The surface that this nanobody covers on its target, a DUF4376 domain-containing protein from Pseudomonadota, is built from beta strands, a neighboring stretch of helix and nearby loops. It mixes hydrophobic side chains with polar and charged ones.

The target sequence is: MGENQTKRHNNLRGGVYVKSIGKWFHSNDESRQQYTFLRTLDTLPPNLMWKTMDNSFVQLTKAILDELSLQLFLDEQADFTNAERHKAQMEQAESPLDYDFSDGWTETFAEVTDE

The starting nanobody, a VHH of 121 residues, is: QVQLQESGGGLVQAGGSLRLSCTTSGFTFSSYTMSWFRQAPGEEREFVGAIDGSTGSADYADSVKGRFTISRDNAKNTFYLQMNSLKTEDTAVYYCARPRTGGFVNGADVWGQGTQVTVSS

The two are predicted to dock like this:
């Protein structure tokens, strides 16, 4: 079970894709705290620039912030469901200690840009 | 031992140009985002623009976009702010800074001492 939780934890921190602008945003704990704080503001600061995972810059708007926050939630639900699927399959496996937890996770930035 | 040092400030007439330099030491410059900020008397420190050290990709605050350009020279551990079409409202102390790792570039954990730019009418 520790491998399943570790994969879920690390996968959710591998970036979040914002479809409307085609960019990956950081999804580590520090970044998530910043998004959460920014969402409490009635108006975002002017000239709020954000470096995306491909090292380009975008202006972080309310619309982008809302979209990335929704996608973070959707990724978390999908990866939770996948972790529960793996748990159920591992509990039925002939050799649970050798169970392979590797498939079914949401994409990460590293996976889509891997060379 | 991480250090940032600005230079190149001075007095310039409106419409003129000036180039600021930020010399870095104590870290691998090309692995970081670097930012320029400015602060006029009695005002809060304001983001001007940022550059990615590895790619050279840059962007700017709306008030300076089209007039200011950030560039870098990784071999010299230096990045630059080219200021064109200067206006009196550009008068400020200009700081270079190193943002924390991640996406947020409107703040920084390391600051230079600043260089004064004064634009006269």
């Amino acid at each position: 079970m520790g491998e399943n939780q570790t994969k879920r934890h690390n996968n959710l921190r591998g970036g979040v894709y914002v479809k409307s602008i085609g960019k990956w945003f950081h999804s580590n704990d520090e970044s998530r705290q910043q998004y959460t704080f920014l969402r409490t503001l009635d108006t975002l600061p002017p000239n709020l620039m954000w470096k995306t995972m491909d090292n380009s810059f975008v202006q972080l708007t309310k619309a982008i912030l809302d979209e990335l926050s929704l996608q973070l939630f959707l990724d978390e639900q999908a990866d939770f469901t996948n972790a529960e699927r793996h748990k159920a399959q591992m509990e039925q496996a002939e050799s649970p200690l050798d169970y392979d937890f590797s498939d079914g996770w949401t994409e990460t930035f590293a996976e889509v840009t891997d060379e | 031992q991480v250090q940032l040092q600005e230079s190149g400030g001075g007095l310039v007439q409106a419409g003129g140009s000036l180039r600021l330099s930020c010399t870095t030491s104590g870290f691998t410059f090309s692995s970081y985002t670097m930012s320029w900020f400015r602060q006029a008397p009695g005002e809060e420190r304001e983001f001007v623009g940022a550059i990615d050290g590895s790619t050279g990709s840059a962007d700017y605050a709306d008030s300076v976009k089209g007039r200011f350009t950030i560039s870098r020279d990784n071999a010299k551990n230096t990045f630059y702010l080219q200021m064109n079409s200067l206006k009196t409202e550009d008068t400020a102390v200009y700081y270079c800074a190193r943002p924390r790792t991640g996406g947020f570039v409107n703040g920084a954990d390391v600051w230079g001492q600043g260089t004064q730019v004064t634009v006269s009418s």

Residues are numbered sequentially along each chain, not by an antibody scheme, and CDR1, CDR2 and CDR3 are the binder's three variable loops. Every structure and binding outcome here is a computational estimate, and none has been measured. Each variant makes one or more swaps in the best design so far, called the reference, and is compared with it.

For the binder carrying S57N, predicted association with the target is favored over the starting design. The start, with serine at this CDR2 position, has no reliable placement on the target. The variant does, and its Asn57 forms a hydrogen bond to the backbone of target Asn55. Asparagine reaches farther than serine, which may be what lets it make the bond. This variant becomes the reference.

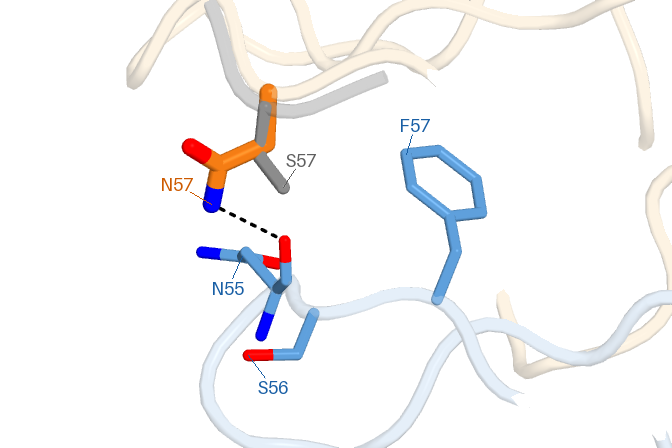
The S57N swap beside target Asn55, Ser56 and Phe57, with the old side chain in gray, the new one in orange and target residues in blue. Only one of the repeated predictions is pictured each time, with dashes for its possible hydrogen bonds; a bond that most other predictions lack is treated as absent in the text.

With F104L, the binder is predicted to hold the target more tightly. In CDR3, Leu104 rests against target Leu48 and Trp50, just as phenylalanine did. The gains lie elsewhere: binder Asp52 now presses against target Lys51, and binder Val105 forms a backbone-to-backbone hydrogen bond with target Met49. The smaller hydrophobic side chain perhaps lets the loop settle closer to the target strand. The swap is carried forward.

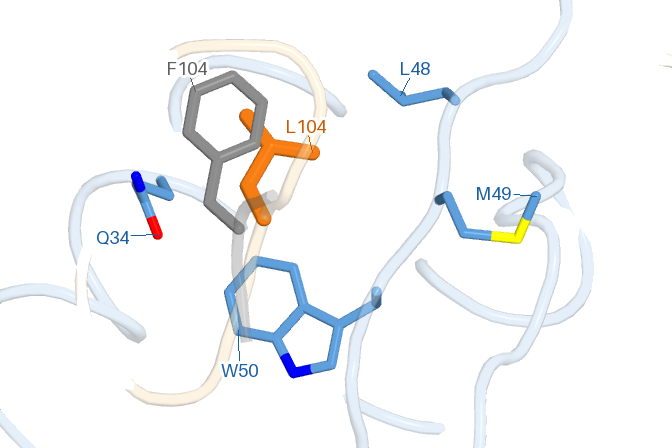
The F104L swap among target Gln34, Leu48, Met49 and Trp50.

The L104I variant is set against the reference, and its modelled binding is far inferior. Binder Leu104 lay against target Leu48 and Trp50, but with isoleucine no dependable complex emerges. The two side chains are alike in size and hydrophobicity, so shape is the likely cause: isoleucine branches right beside the backbone, where there may be little room. Leucine stays.

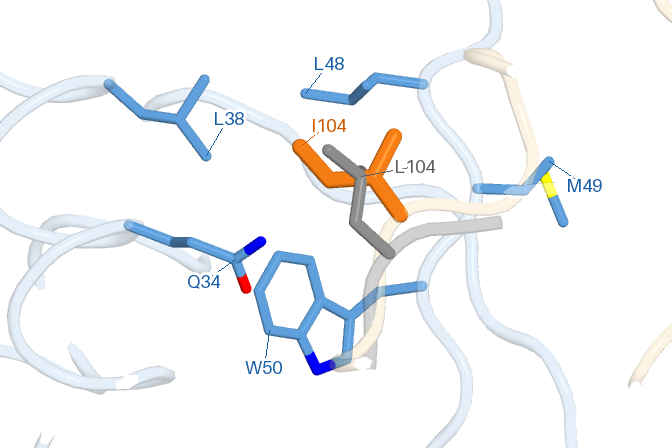
The L104I swap near target Gln34, Leu38, Leu48 and Trp50.

Introduced together, N57S, T101D and D109S give a predicted affinity that is severely compromised, and the binder's position becomes uncertain. The first swap removes the side chain that bonded to the backbone of target Asn55, whereas Thr101 and Asp109 in CDR3 had no consistent contact to lose. That makes N57S a natural suspect, though the other two rearrange the loop's charges and could contribute. None is kept.

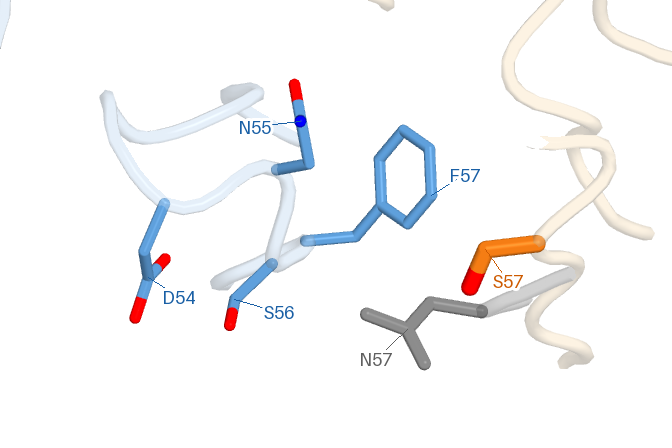
The N57S swap beside target Asp54, Asn55, Ser56 and Phe57.

The thing to know about N57F, D59L and G103Y is that together they greatly weaken the modelled interaction. In the reference, binder Asn57 bonds to target Asn55, Asp59 leans on target Met49 and Phe57, and Gly103 pairs its backbone with that of target Lys51. The variant cannot be placed reliably. Phenylalanine cannot supply asparagine's hydrogen bond, and tyrosine may crowd the backbone pairing, but the effects cannot be separated. The reference stands.

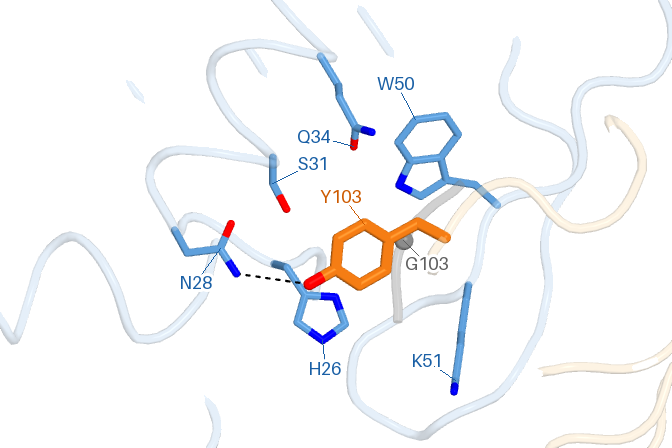
The G103Y swap near target His26, Gln34, Trp50 and Lys51.

For the binder carrying D52E, computed association is strongly disfavored relative to the reference. Asp52 in CDR2 forms a salt bridge with target Lys51 and also lies against target Asn55 and Phe57. Glutamate keeps the negative charge, yet the variant has no well-defined binding mode. Its extra methylene probably pushes the carboxylate out of a snug position. Asp52 is retained.

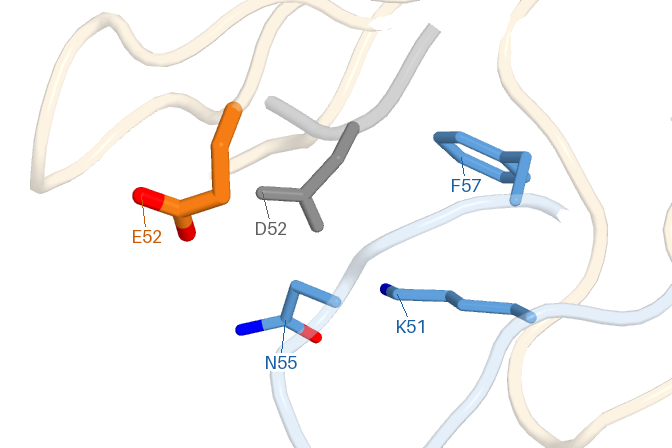
The D52E swap with target Lys51, Asn55 and Phe57.

With R100K, G102P and G107D, all in CDR3, the binder is expected to bind more tightly. Lys100 gives up arginine's salt bridge to target Glu30 and finds no steady partner. Pro102 only grazes target His26 and Lys51, as glycine did, and Asp107 gains a faint contact with target Gln34, against which binder Leu104 now packs too. These contacts hardly explain the gain, although replacing flexible glycines may hold the loop nearer its bound shape. All three swaps enter the reference.

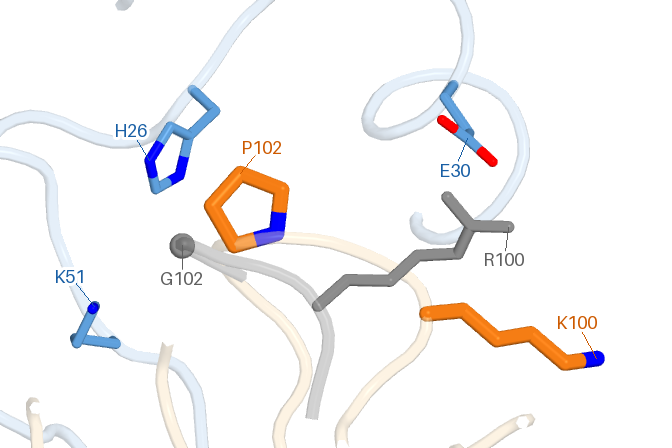
The G102P and R100K swaps near target His26, Glu30 and Lys51.

The variant with D52S, N57D and D107E is compared with this new reference, and its predicted binding is much poorer, with no trustworthy placement. Binder Ser52 cannot form a salt bridge with target Lys51, and Asp57 lacks the amide that bonded to the backbone of target Asn55. Binder Asp107 only brushed target Gln34, so the CDR2 swaps seem the likelier causes, though neither is tested alone. All three are dropped.

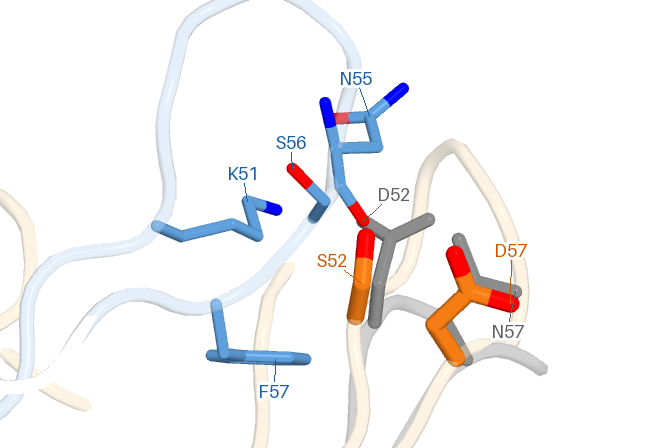
The D52S and N57D swaps, laid onto the reference pose, with target Lys51, Asn55, Ser56 and Phe57.

Introduced into the binder, T55N gives a computed affinity that is sharply reduced. Thr55 in CDR2 sits against target Asn55, and once it is replaced the complex is no longer modelled with confidence. Threonine's compact, branched shape may suit this spot or support the loop, but so modest a contact does not fully account for so large a loss. Threonine remains.

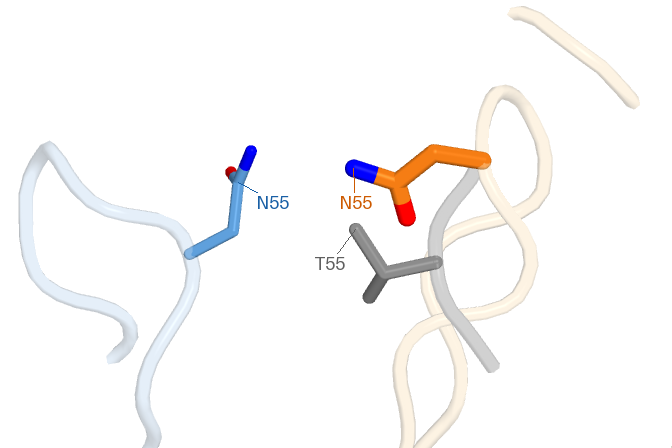
The binder's T55N swap next to target Asn55.

The point about D52E, now tried with the altered CDR3, is that it again greatly weakens the predicted interaction. In the reference, binder Asp52 still pairs with target Lys51 and touches target Asn55, while the glutamate variant finds no settled position. The same result in two backgrounds suggests that side-chain length matters here even when charge is preserved. The swap is discarded.

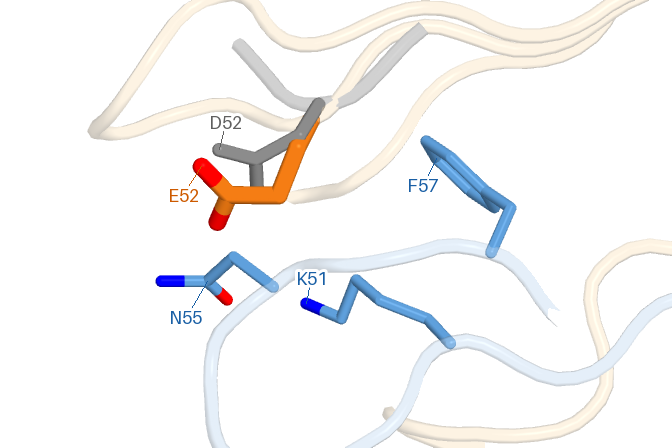
The D52E swap beside target Lys51, Asn55 and Phe57.

For the binder carrying A58G, modelled association is heavily disfavored. Ala58 in CDR2 makes only glancing contact with target Phe57, yet without its methyl group the binder cannot be positioned reliably. The contact alone does not explain this. Glycine may loosen the backbone between binder Asn57 and Asp59, both of which face the target. The reference keeps alanine.

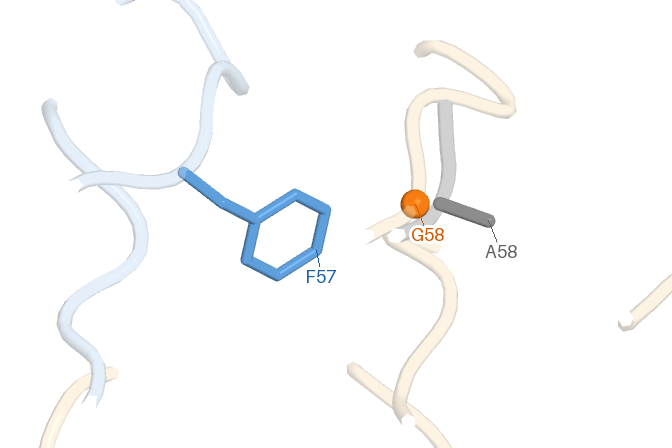
The A58G swap, laid onto the reference pose, near target Phe57.

With L104Q, the binder is predicted to bind far less tightly. Binder Leu104 nestles among target Gln34, Leu48 and Trp50, and the glutamine variant yields no convincing complex. Burying a polar amide against leucine and tryptophan would strip it of water while offering few hydrogen bonds in return, a plausible reason for the loss. Leu104 is kept.

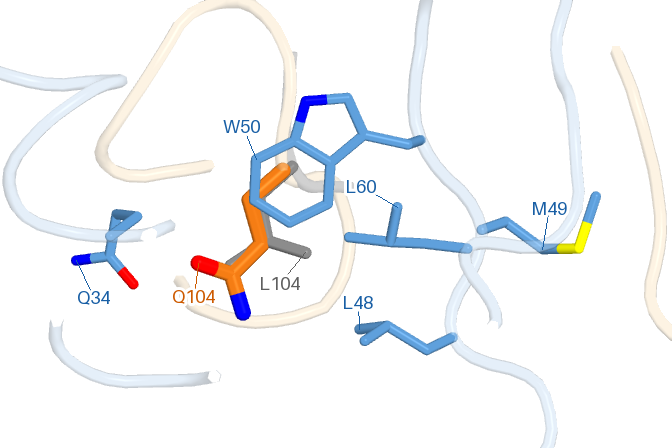
The L104Q swap among target Gln34, Leu48, Trp50 and Leu60.

The K100R variant is set against the reference, and its computed binding is superior. Lys100 had no lasting contact, whereas the restored arginine regains the salt bridge with Glu30 on the target helix. Binder Pro102 also settles against target His26. Arginine's longer reach and broad guanidinium group probably suit the carboxylate better. This suggests that the earlier triple swap owed its gain to G102P, G107D or both. Arg100 is carried forward.

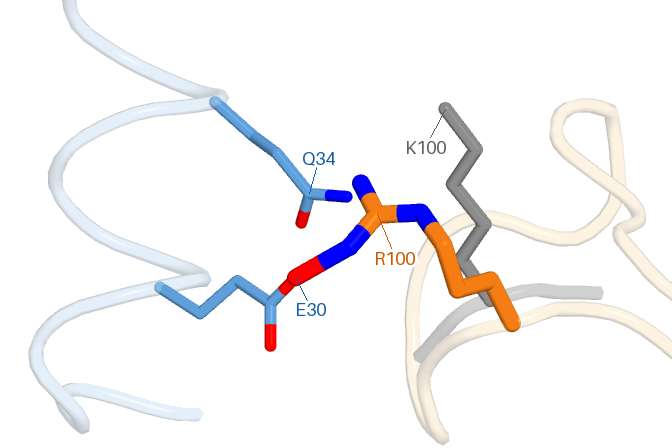
The K100R swap with target Glu30 and Gln34.

Placed in the binder, L104W gives a predicted affinity that is badly compromised. Trp104 keeps leucine's contacts with target Gln34, Leu48 and Trp50 and extends to Phe37 and Leu38, while binder Asp107 gains a hydrogen bond to target Gln34. However, the salt bridge from binder Arg100 to target Glu30 is lost. The bulky ring may shift CDR3, so touching more of the target need not mean fitting it better. The reference is unchanged.

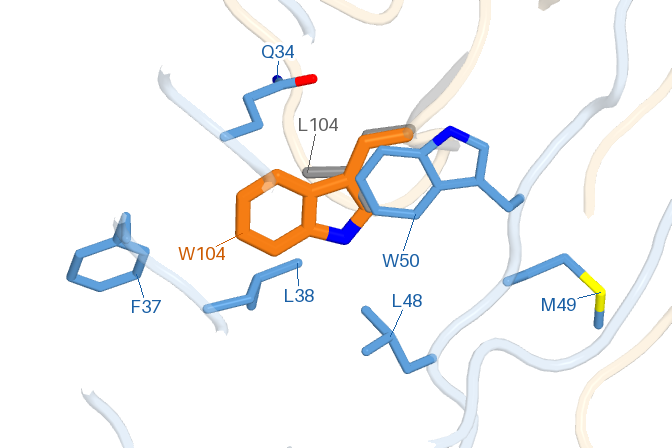
The L104W swap among target Gln34, Phe37, Leu38, Leu48 and Trp50.

What matters about T55G, N57S and A58V is that jointly they weaken the computed interaction by a wide margin, leaving the binding mode unresolved. Binder Thr55 and Ala58 only skimmed target Asn55 and Phe57, respectively, but Asn57 both bonded to the backbone of the former and lay against the latter. Losing that asparagine may be enough, although the flanking swaps could also disturb CDR2. None is adopted.

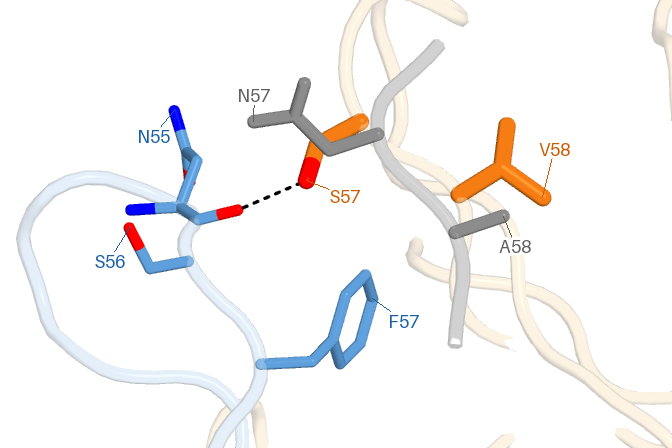
The N57S and A58V swaps beside target Asn55, Ser56 and Phe57.

For the binder carrying D107E, predicted association is about on par with the reference. Either acid at this CDR3 position makes only light contact with target Gln34, so there seems to be room for the extra methylene, in contrast to binder position 52. With no clear advantage for glutamate, Asp107 stays.

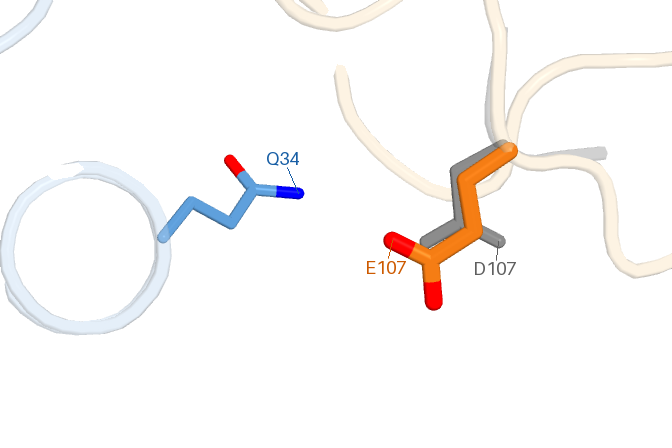
The D107E swap near target Gln34.

With T101M, the binder is expected to bind much less tightly. In the current reference, Thr101 of CDR3 rests on target Glu30 and forms a hydrogen bond with target Gln34. Methionine is longer and has no hydroxyl, so it probably both forfeits the bond and crowds the helix, though the variant gives no reliable structure in which to check. The swap is not kept.

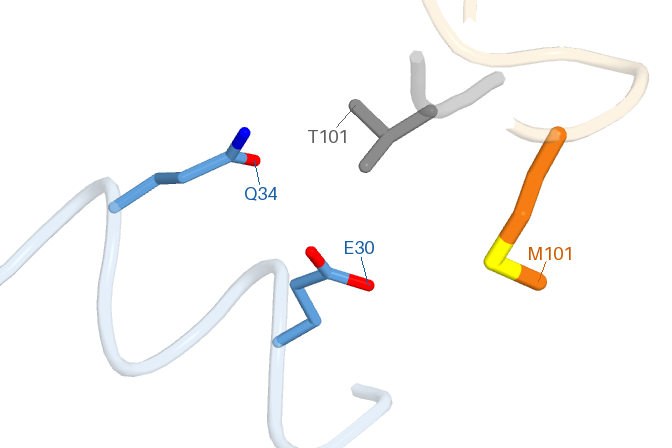
The T101M swap, laid onto the reference pose, with target Glu30 and Gln34.

The best design of the series is therefore the reference established by K100R. It differs from the start by S57N, G102P, F104L and G107D, its predicted binding is far better, and its interface is modelled with confidence.

Its sequence is: QVQLQESGGGLVQAGGSLRLSCTTSGFTFSSYTMSWFRQAPGEEREFVGAIDGSTGNADYADSVKGRFTISRDNAKNTFYLQMNSLKTEDTAVYYCARPRTPGLVNDADVWGQGTQVTVSS

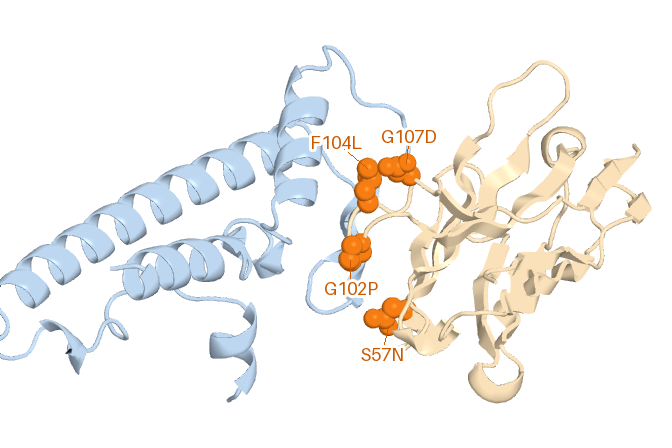
The whole final complex, with the target in pale blue, the binder in pale orange and the side chains that differ from the start as orange spheres.

Against this target, the predictions favor a CDR3 that pairs with the exposed strand, through backbone hydrogen bonds from binder Gly103 and Val105 to target Lys51 and Met49, supported by bonds from Asn106 to the backbone of target Asn47 and Met49. At binder position 104 they favor leucine, a medium-sized hydrophobic residue, against target Leu48 and Trp50. Phenylalanine does less well, and isoleucine, glutamine and tryptophan are to be avoided. Facing the helix, they favor Arg100 for target Glu30 and the small, polar Thr101 for target Gln34. Binder Pro102 and Asp107 are supported only as a pair, and position 107 accepts either acid.

In CDR2, the predictions favor the short acid Asp52 opposite target Lys51 and the amide of Asn57 at the backbone of target Asn55. Binder Thr33, Phe47, Ala50 and Asp59 add to the cover over target Met49, Lys51 and Phe57, though no variant tests them singly. The changes to avoid in this loop are lengthening Asp52, giving up Asn57, and seemingly mild swaps such as T55N and A58G, which carry a large predicted cost even though those residues touch little of the target.